Mutating a helical minibinder against an Acinetobacter DUF6985 protein

The site on this DUF6985 domain-containing protein from Acinetobacter posed a mixed chemical problem. Hydrophobic side chains lay among acids, lysines and exposed backbone, so a binder had to cover greasy surface without leaving the polar groups beside it unpaired. All structures and binding effects described here were computed, not observed.

Target sequence: MGTLNDNVFGELYNKELLWLRPYEIEIFHTLYPIELNVYTYEDDGSDITQNQRDTFINFELNKKNILDNVEKEIQKYCYEKFQIAELEGIKKVILKYLKIIHTEVGEDRKLGFIFDSIFDPELGIGVLVINEQVVEVGVQDIVL

Starting binder: MTKEEQRAILEAQLAAVDERRKAAAVLYRKYGIKLGLEEFFVKEVSKIQDERAMLILKLRKLD

Co-folded model of the target and the binder:
């Protein structure tokens, strides 16, 4: 199991095509210890891009606003798809991962949130964020 | 092993994982809620989702 020390992401641990570290996110008034997953195609992490680093930097700079919008959009999604008027019992939608999608310099900055869901355990919930804006909520596959 | 052979193996593994995921979801809906085991089943399906995600990434690497 390899490690890498990135000047933006910090110490990362390899798991196949992923480089990961512990992270914490508060959403729905719940503090989630999660994995931050940096997606790569090379085993040695040599293809981590500055665009991925900028994605994380911009996420941290805009964290509160992005997370507020993620909450709002998940609530809307659950109402529309599952007829849940309020997302009471926030334990039913559980944050698992923050994913830094592999993008090249010059492309959009993209990240995803992956949630487990009691409402849709088979497909879960994914939230796609492009250039610090929530653009889609759907099944986990939208951010794979 | 050739790229074609690697792809066939990964596709077979993905199909098997997808069948496991569907079966687990059926058991969850049928028994998990009734027995108060929601958290247990969601965690088990979540592990299957992690396996699936890795297989998809490996297939993309072959492309």
């Amino acid at each position: 199991m390899g490690t890498l020390n990135d000047n933006v992401f910090g110490e990362l641990y390899n798991k196949e095509l992923l480089w990961l570290r512990p992270y914490e996110i508060e959403i729905f008034h719940t503090l989630y210890p999660i994995e931050l997953n940096v997606y790569t195609y090379e085993d040695d992490g040599s293809d981590i891009t500055q665009n991925q680093r900028d994605t994380f930097i911009n996420f941290e700079l805009n964290k509160k606003n992005i997370l507020d919008n993620v909450e709002k959009e998940i609530q809307k999604y659950c109402y529309e798809k599952f007829q849940i008027a309020e997302l009471e019992g926030i334990k039913k939608v559980i944050l698992k991962y923050l994913k830094i999608i592999h993008t090249e310099v010059g492309e959009d900055r993209k990240l995803g949130f992956i949630f487990d869901s009691i409402f849709d355990p088979e497909l879960g919930i994914g939230v796609l964020v492009i250039n610090e804006q929530v653009v889609e909520v759907g099944v986990q596959d939208i951010v794979l | 092993m050739t790229k074609e052979e690697q792809r066939a193996i990964l596709e077979a593994q993905l199909a098997a994982v997808d069948e496991r995921r569907k079966a687990a979801a059926v058991l969850y809906r049928k028994y998990g809620i009734k027995l108060g085991l929601e958290e247990f089943f969601v965690k088990e399906v979540s592990k299957i989702q992690d396996e699936r995600a890795m297989l998809i990434l490996k297939l993309r690497k072959l492309d």

The 63-residue binder met the site with two helices, mostly through the second. It served as the first working design, against which mutants were compared until one replaced it.

1. Q49R changed a helix 2 glutamine that hydrogen-bonded to target Gln140 and the Glu122 backbone. The mutant came out ahead in the prediction and became the working design. Arginine kept the Gln140 bond, formed a salt bridge with target Asp116 and reached the backbone of Phe115 and Pro121. A long cation probably suited this cluster of oxygen atoms.

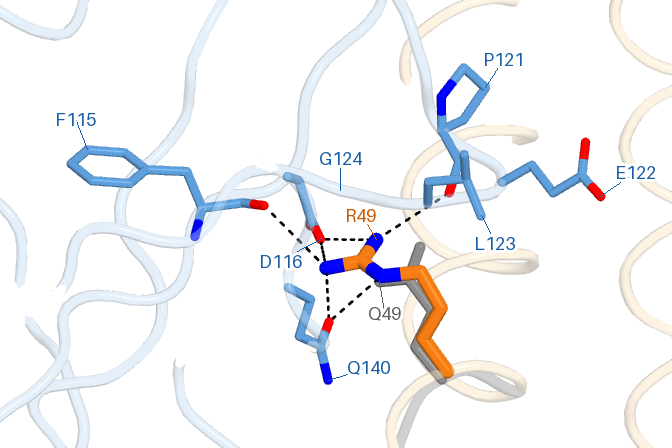
Q49R near target Asp116, Pro121 and Gln140, with the old side chain gray, the new one orange and target residues blue. Only one of the repeated predictions is pictured each time, with dashes for its possible hydrogen bonds; the description keeps to bonds found in a majority of the models.

2. A53G removed a helix 2 methyl group that rested on target Leu144. The prediction was essentially unchanged, and alanine stayed. Glycine hardly reached Leu144, suggesting that this small contact contributed little.

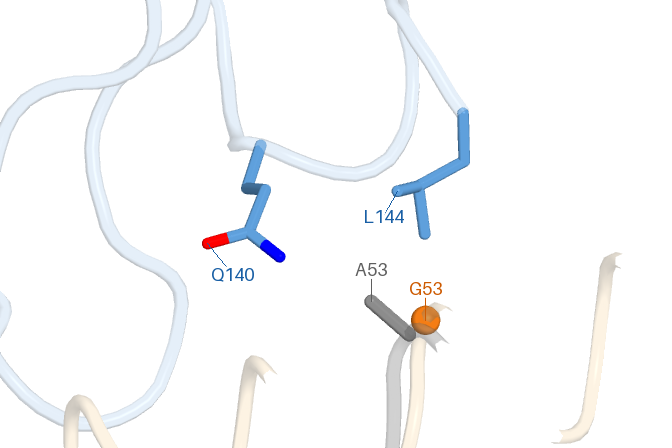
A53G beside target Gln140 and Leu144.

3. L57H replaced a leucine, late in helix 2, that lay against target Tyr39. The predicted effect was positive, and histidine joined Arg49 in the working design. Its ring fitted against target Leu17, Tyr39 and Tyr41 and hydrogen-bonded to the Thr40 backbone, apparently serving both the nonpolar and polar parts of this patch.

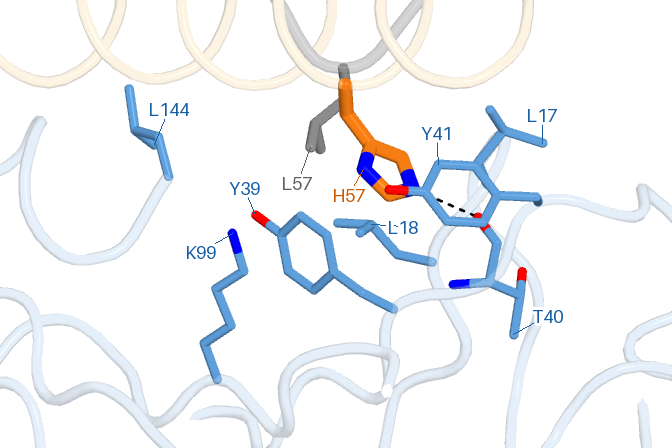
L57H among target Leu17, Tyr39, Thr40 and Tyr41.

4. R21G deleted a helix 1 side chain that lay along target Glu122, pairing with its charge and bonding to its backbone. This mutant fell behind in the prediction and was dropped. Glycine left Glu122 almost untouched. The lost interactions were a likely cause, though glycine could also have loosened the helix.

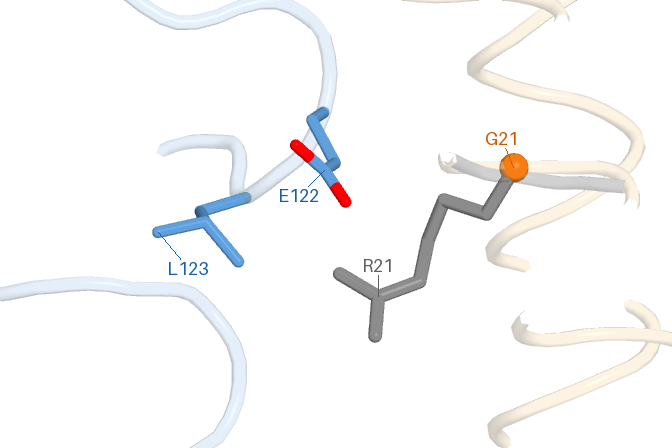
R21G beside target Glu122 and Leu123.

5. E38Q neutralized a helix 2 glutamate that only grazed target Ile118. The prediction hardly moved, so glutamate remained. Glutamine was just as peripheral, and the charge seemed unimportant.

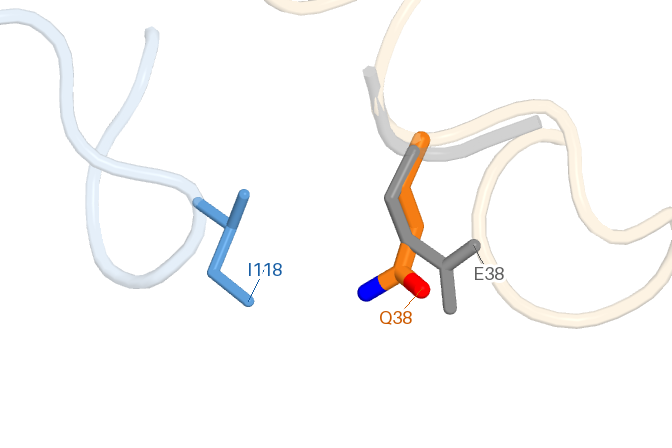
E38Q near target Ile118.

6. Y28D put an acid in place of the helix 1 tyrosine that covered target Pro121 and hydrogen-bonded to the Ile118 backbone. The predicted effect was strongly negative, and tyrosine was retained. No reliable binding arrangement emerged, leaving the new contacts unknown. A short carboxylate was presumably a poor cover for proline, particularly on an acidic loop.

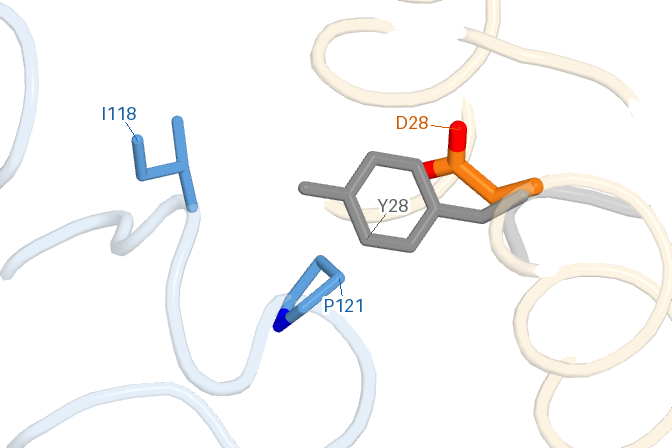
Y28D laid onto the earlier design's pose, with target Ile118 and Pro121.

7. V45F enlarged a helix 2 valine that touched target Pro121. Phenylalanine came out ahead in the prediction and was carried forward. Its ring spanned target Pro121 and Glu122, while binder Val42 also reached Pro121. Broader nonpolar coverage probably outweighed the loss of hydrogen bonds involving binder Arg21, Tyr28 and Ser46.

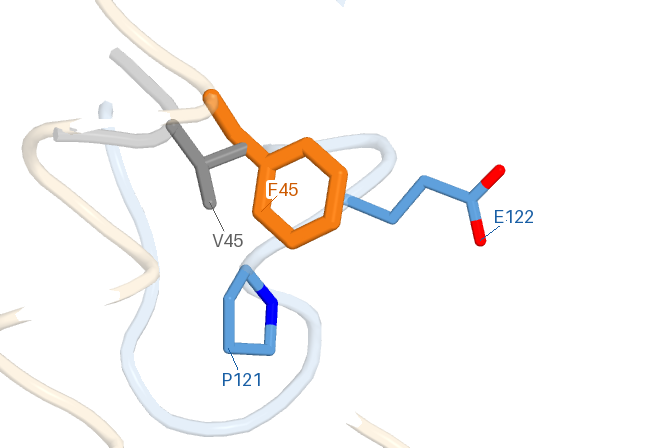
V45F against target Pro121 and Glu122.

8. H57L restored leucine where histidine contacted target Leu17, Tyr39, Tyr41 and the Thr40 backbone. The reversal had a negative predicted effect and was discarded. Leucine touched the same side chains but could not bond to Thr40, pointing to that hydrogen bond as histidine's advantage, although packing also shifted around target Leu144.

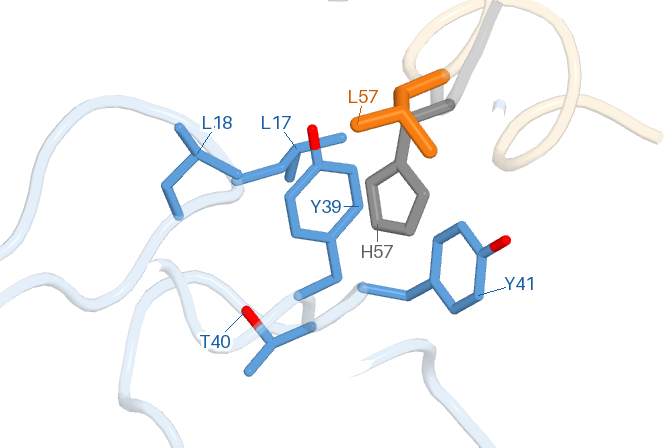
H57L among target Leu17, Tyr39, Thr40 and Tyr41.

9. E38Q was tried again, now that binder Glu38 rested on target Ile118. The mutant finished level in the prediction and was not adopted. Glutamine made the same contact, which presumably depended on the hydrocarbon stem the two residues share.

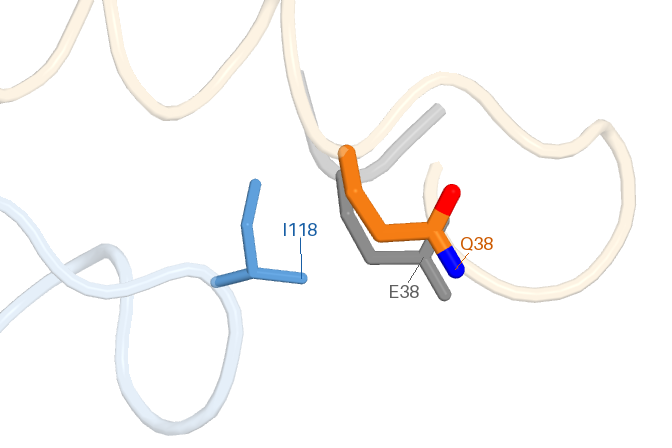
E38Q against target Ile118.

10. Y28I substituted a branched hydrophobe for the tyrosine, which still covered target Pro121 but no longer bonded to Ile118. Isoleucine came out behind in the prediction, so tyrosine stayed. The Pro121 contact survived, but binder Arg21 lost its packing on target Glu122. The broad ring may have seated helix 1 better.

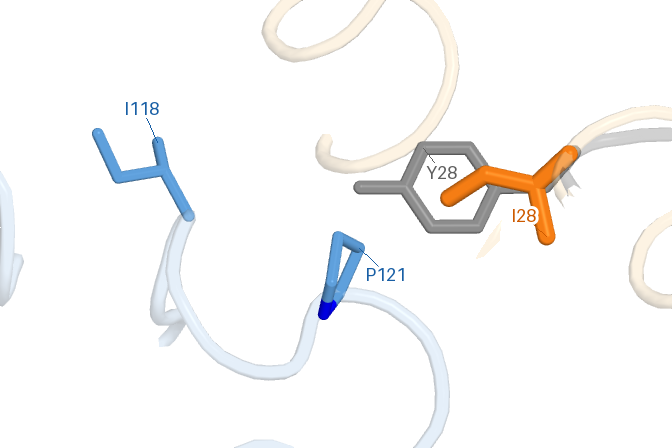
Y28I near target Ile118 and Pro121.

11. R49H shortened the arginine that now paired with target Asp116, bonded to Gln140 and lay against Ile114 and Leu144. The predicted effect was negative, and arginine was kept. Histidine held only Gln140, while binder Asp50 traded target Tyr97 for Lys96. Like the original glutamine, histidine probably lacked the reach and steady charge to engage Asp116.

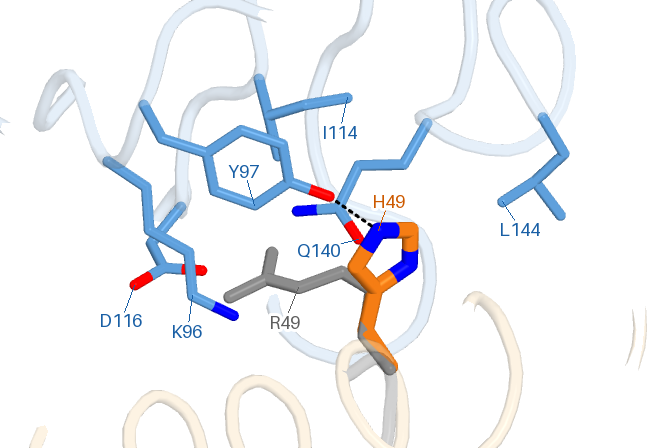
R49H among target Ile114, Asp116, Gln140 and Leu144.

12. F45K exchanged the ring on target Pro121 and Glu122 for a flexible cation. The mutant fell far behind in the prediction and was rejected. The complex could not be modelled with confidence. Any attraction to Glu122 apparently failed to compensate for placing a charge where nonpolar cover had been.

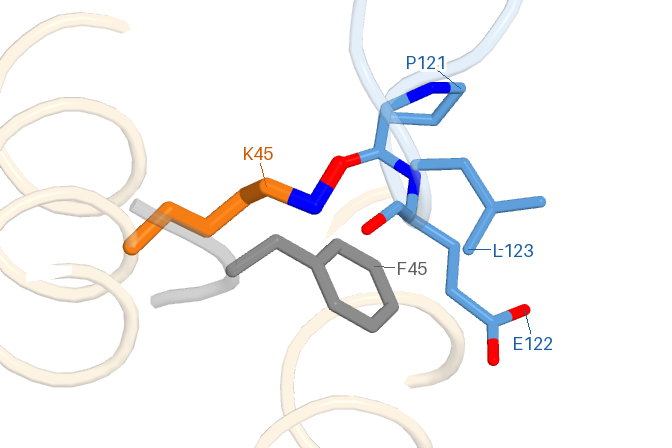
F45K near target Pro121, Glu122 and Leu123.

13. F45Y added a hydroxyl to that same ring over target Pro121 and Glu122. Here the predicted effect was negative, leaving phenylalanine in place. Tyrosine kept both contacts, but binder Val42 slipped off Pro121 and Arg49 off target Ile114 and Leu144. The hydroxyl found no partner and may have disturbed the neighboring fit.

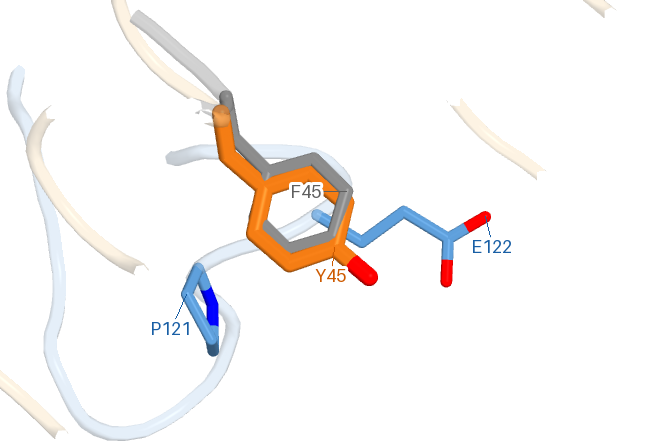
F45Y against target Pro121 and Glu122.

14. H57Y placed a larger aromatic where histidine met target Leu17, Tyr39, Thr40 and Tyr41. It came out behind in the prediction and was set aside. Tyrosine retained Leu17 and Tyr39 but lost Tyr41 and the Thr40 bond, and binder Lys58 separated from target Glu16. The ring was probably too long to sit as histidine had.

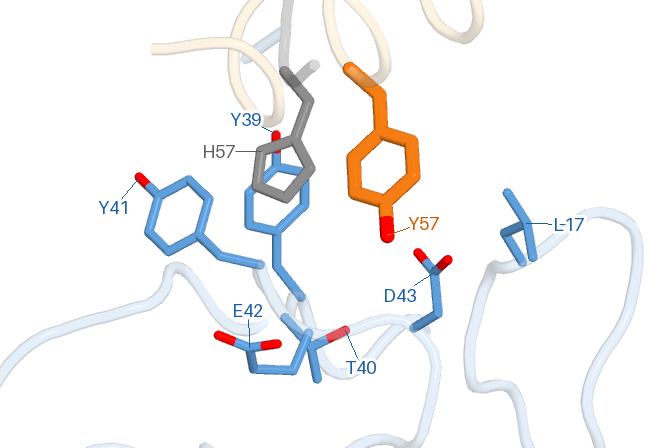
H57Y near target Leu17, Tyr39, Thr40 and Tyr41.

15. H57V tried a small hydrophobe in the histidine's place between target Leu17, Tyr39 and Tyr41. The prediction put this mutant behind, and histidine remained. Valine touched those side chains but, like leucine and tyrosine, made no bond to target Thr40, strengthening the case for that interaction.

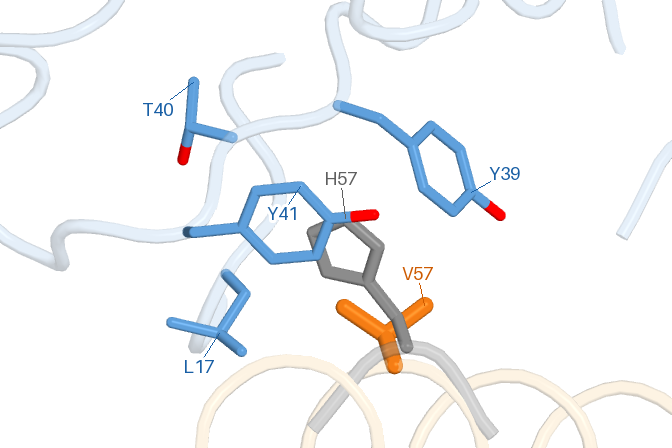
H57V among target Leu17, Tyr39, Thr40 and Tyr41.

16. K58E reversed the charge of a helix 2 lysine paired with target Glu16. The predicted effect was negative, so lysine was kept. Glutamate merely brushed target Leu17, and binder Met54 lost its contact there. Replacing a salt bridge with neighboring acids likely weakened this end of the interface.

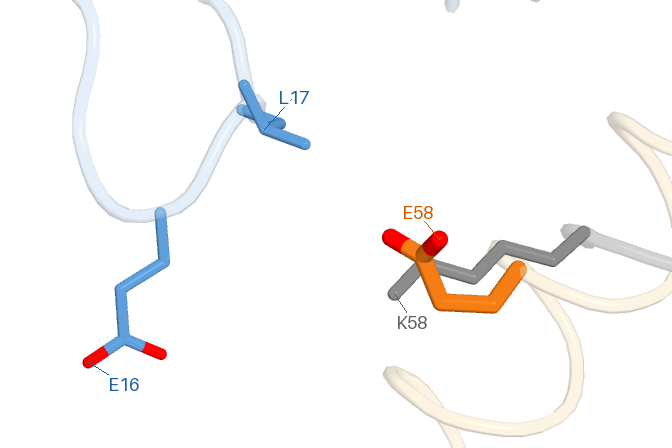
K58E beside target Glu16 and Leu17.

17. E39Y replaced a helix 2 glutamate that scarcely reached target Ile118. The prediction showed no real change, and the mutation was not kept. Tyrosine lay on Ile118 and bonded to the target Lys91 backbone, but binder Arg49 and Ile56 lost contact with target Leu144. Gains and losses may have cancelled.

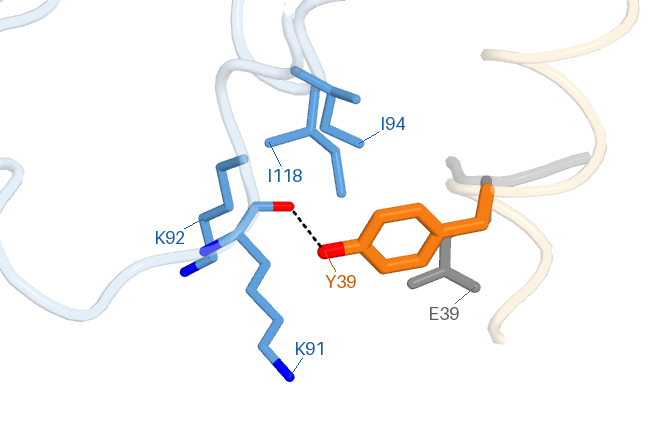
E39Y near target Lys91, Ile94 and Ile118.

18. R29N removed a helix 1 salt bridge to target Glu122. The predicted effect was neutral, and arginine stayed. Asparagine made no lasting contact with the target, so the bridge seemed dispensable, perhaps because water competed for it.

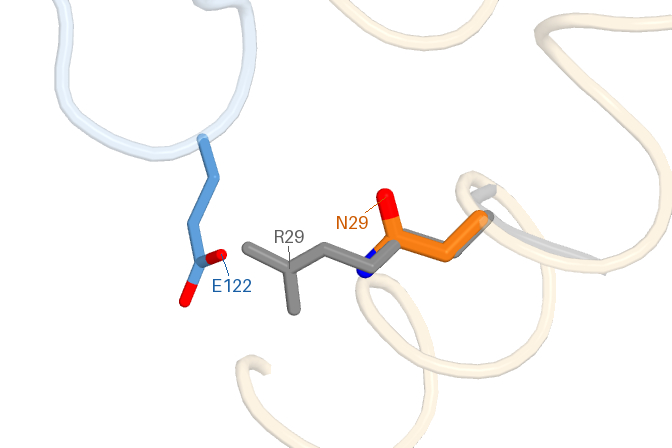
R29N near target Glu122.

The best design was mutant 7, combining Q49R, L57H and V45F. It came out far ahead of the start in the prediction, with a confidently modelled interface.

Final binder: MTKEEQRAILEAQLAAVDERRKAAAVLYRKYGIKLGLEEFFVKEFSKIRDERAMLIHKLRKLD

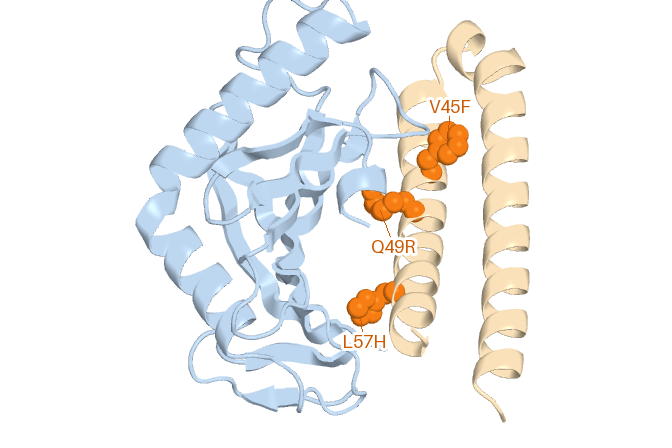
The final complex, with the target pale blue, the binder pale orange and the mutated side chains as orange spheres.

For this target, the predictions favored aromatic cover over Pro121, supplied by binder Phe45 and Tyr28, together with well-placed polar partners. Binder position 49 needed arginine's length and charge for target Asp116 and Gln140. Position 57 did best with histidine, a compact ring that could bond to the target Thr40 backbone while packing against Tyr39 and Tyr41. Binder Arg21 beside target Glu122, and Lys58 opposite Glu16, were worth keeping, whereas binder positions 29, 38, 39 and 53 tolerated the substitutions tried.

The predictions argued most strongly against aspartate at binder position 28 and lysine at 45, both charges beside target Pro121. They also disfavored isoleucine at 28, a hydroxyl on the ring at 45, shorter side chains at 49, purely hydrophobic or oversized residues at 57, glycine at 21 and an acid facing target Glu16.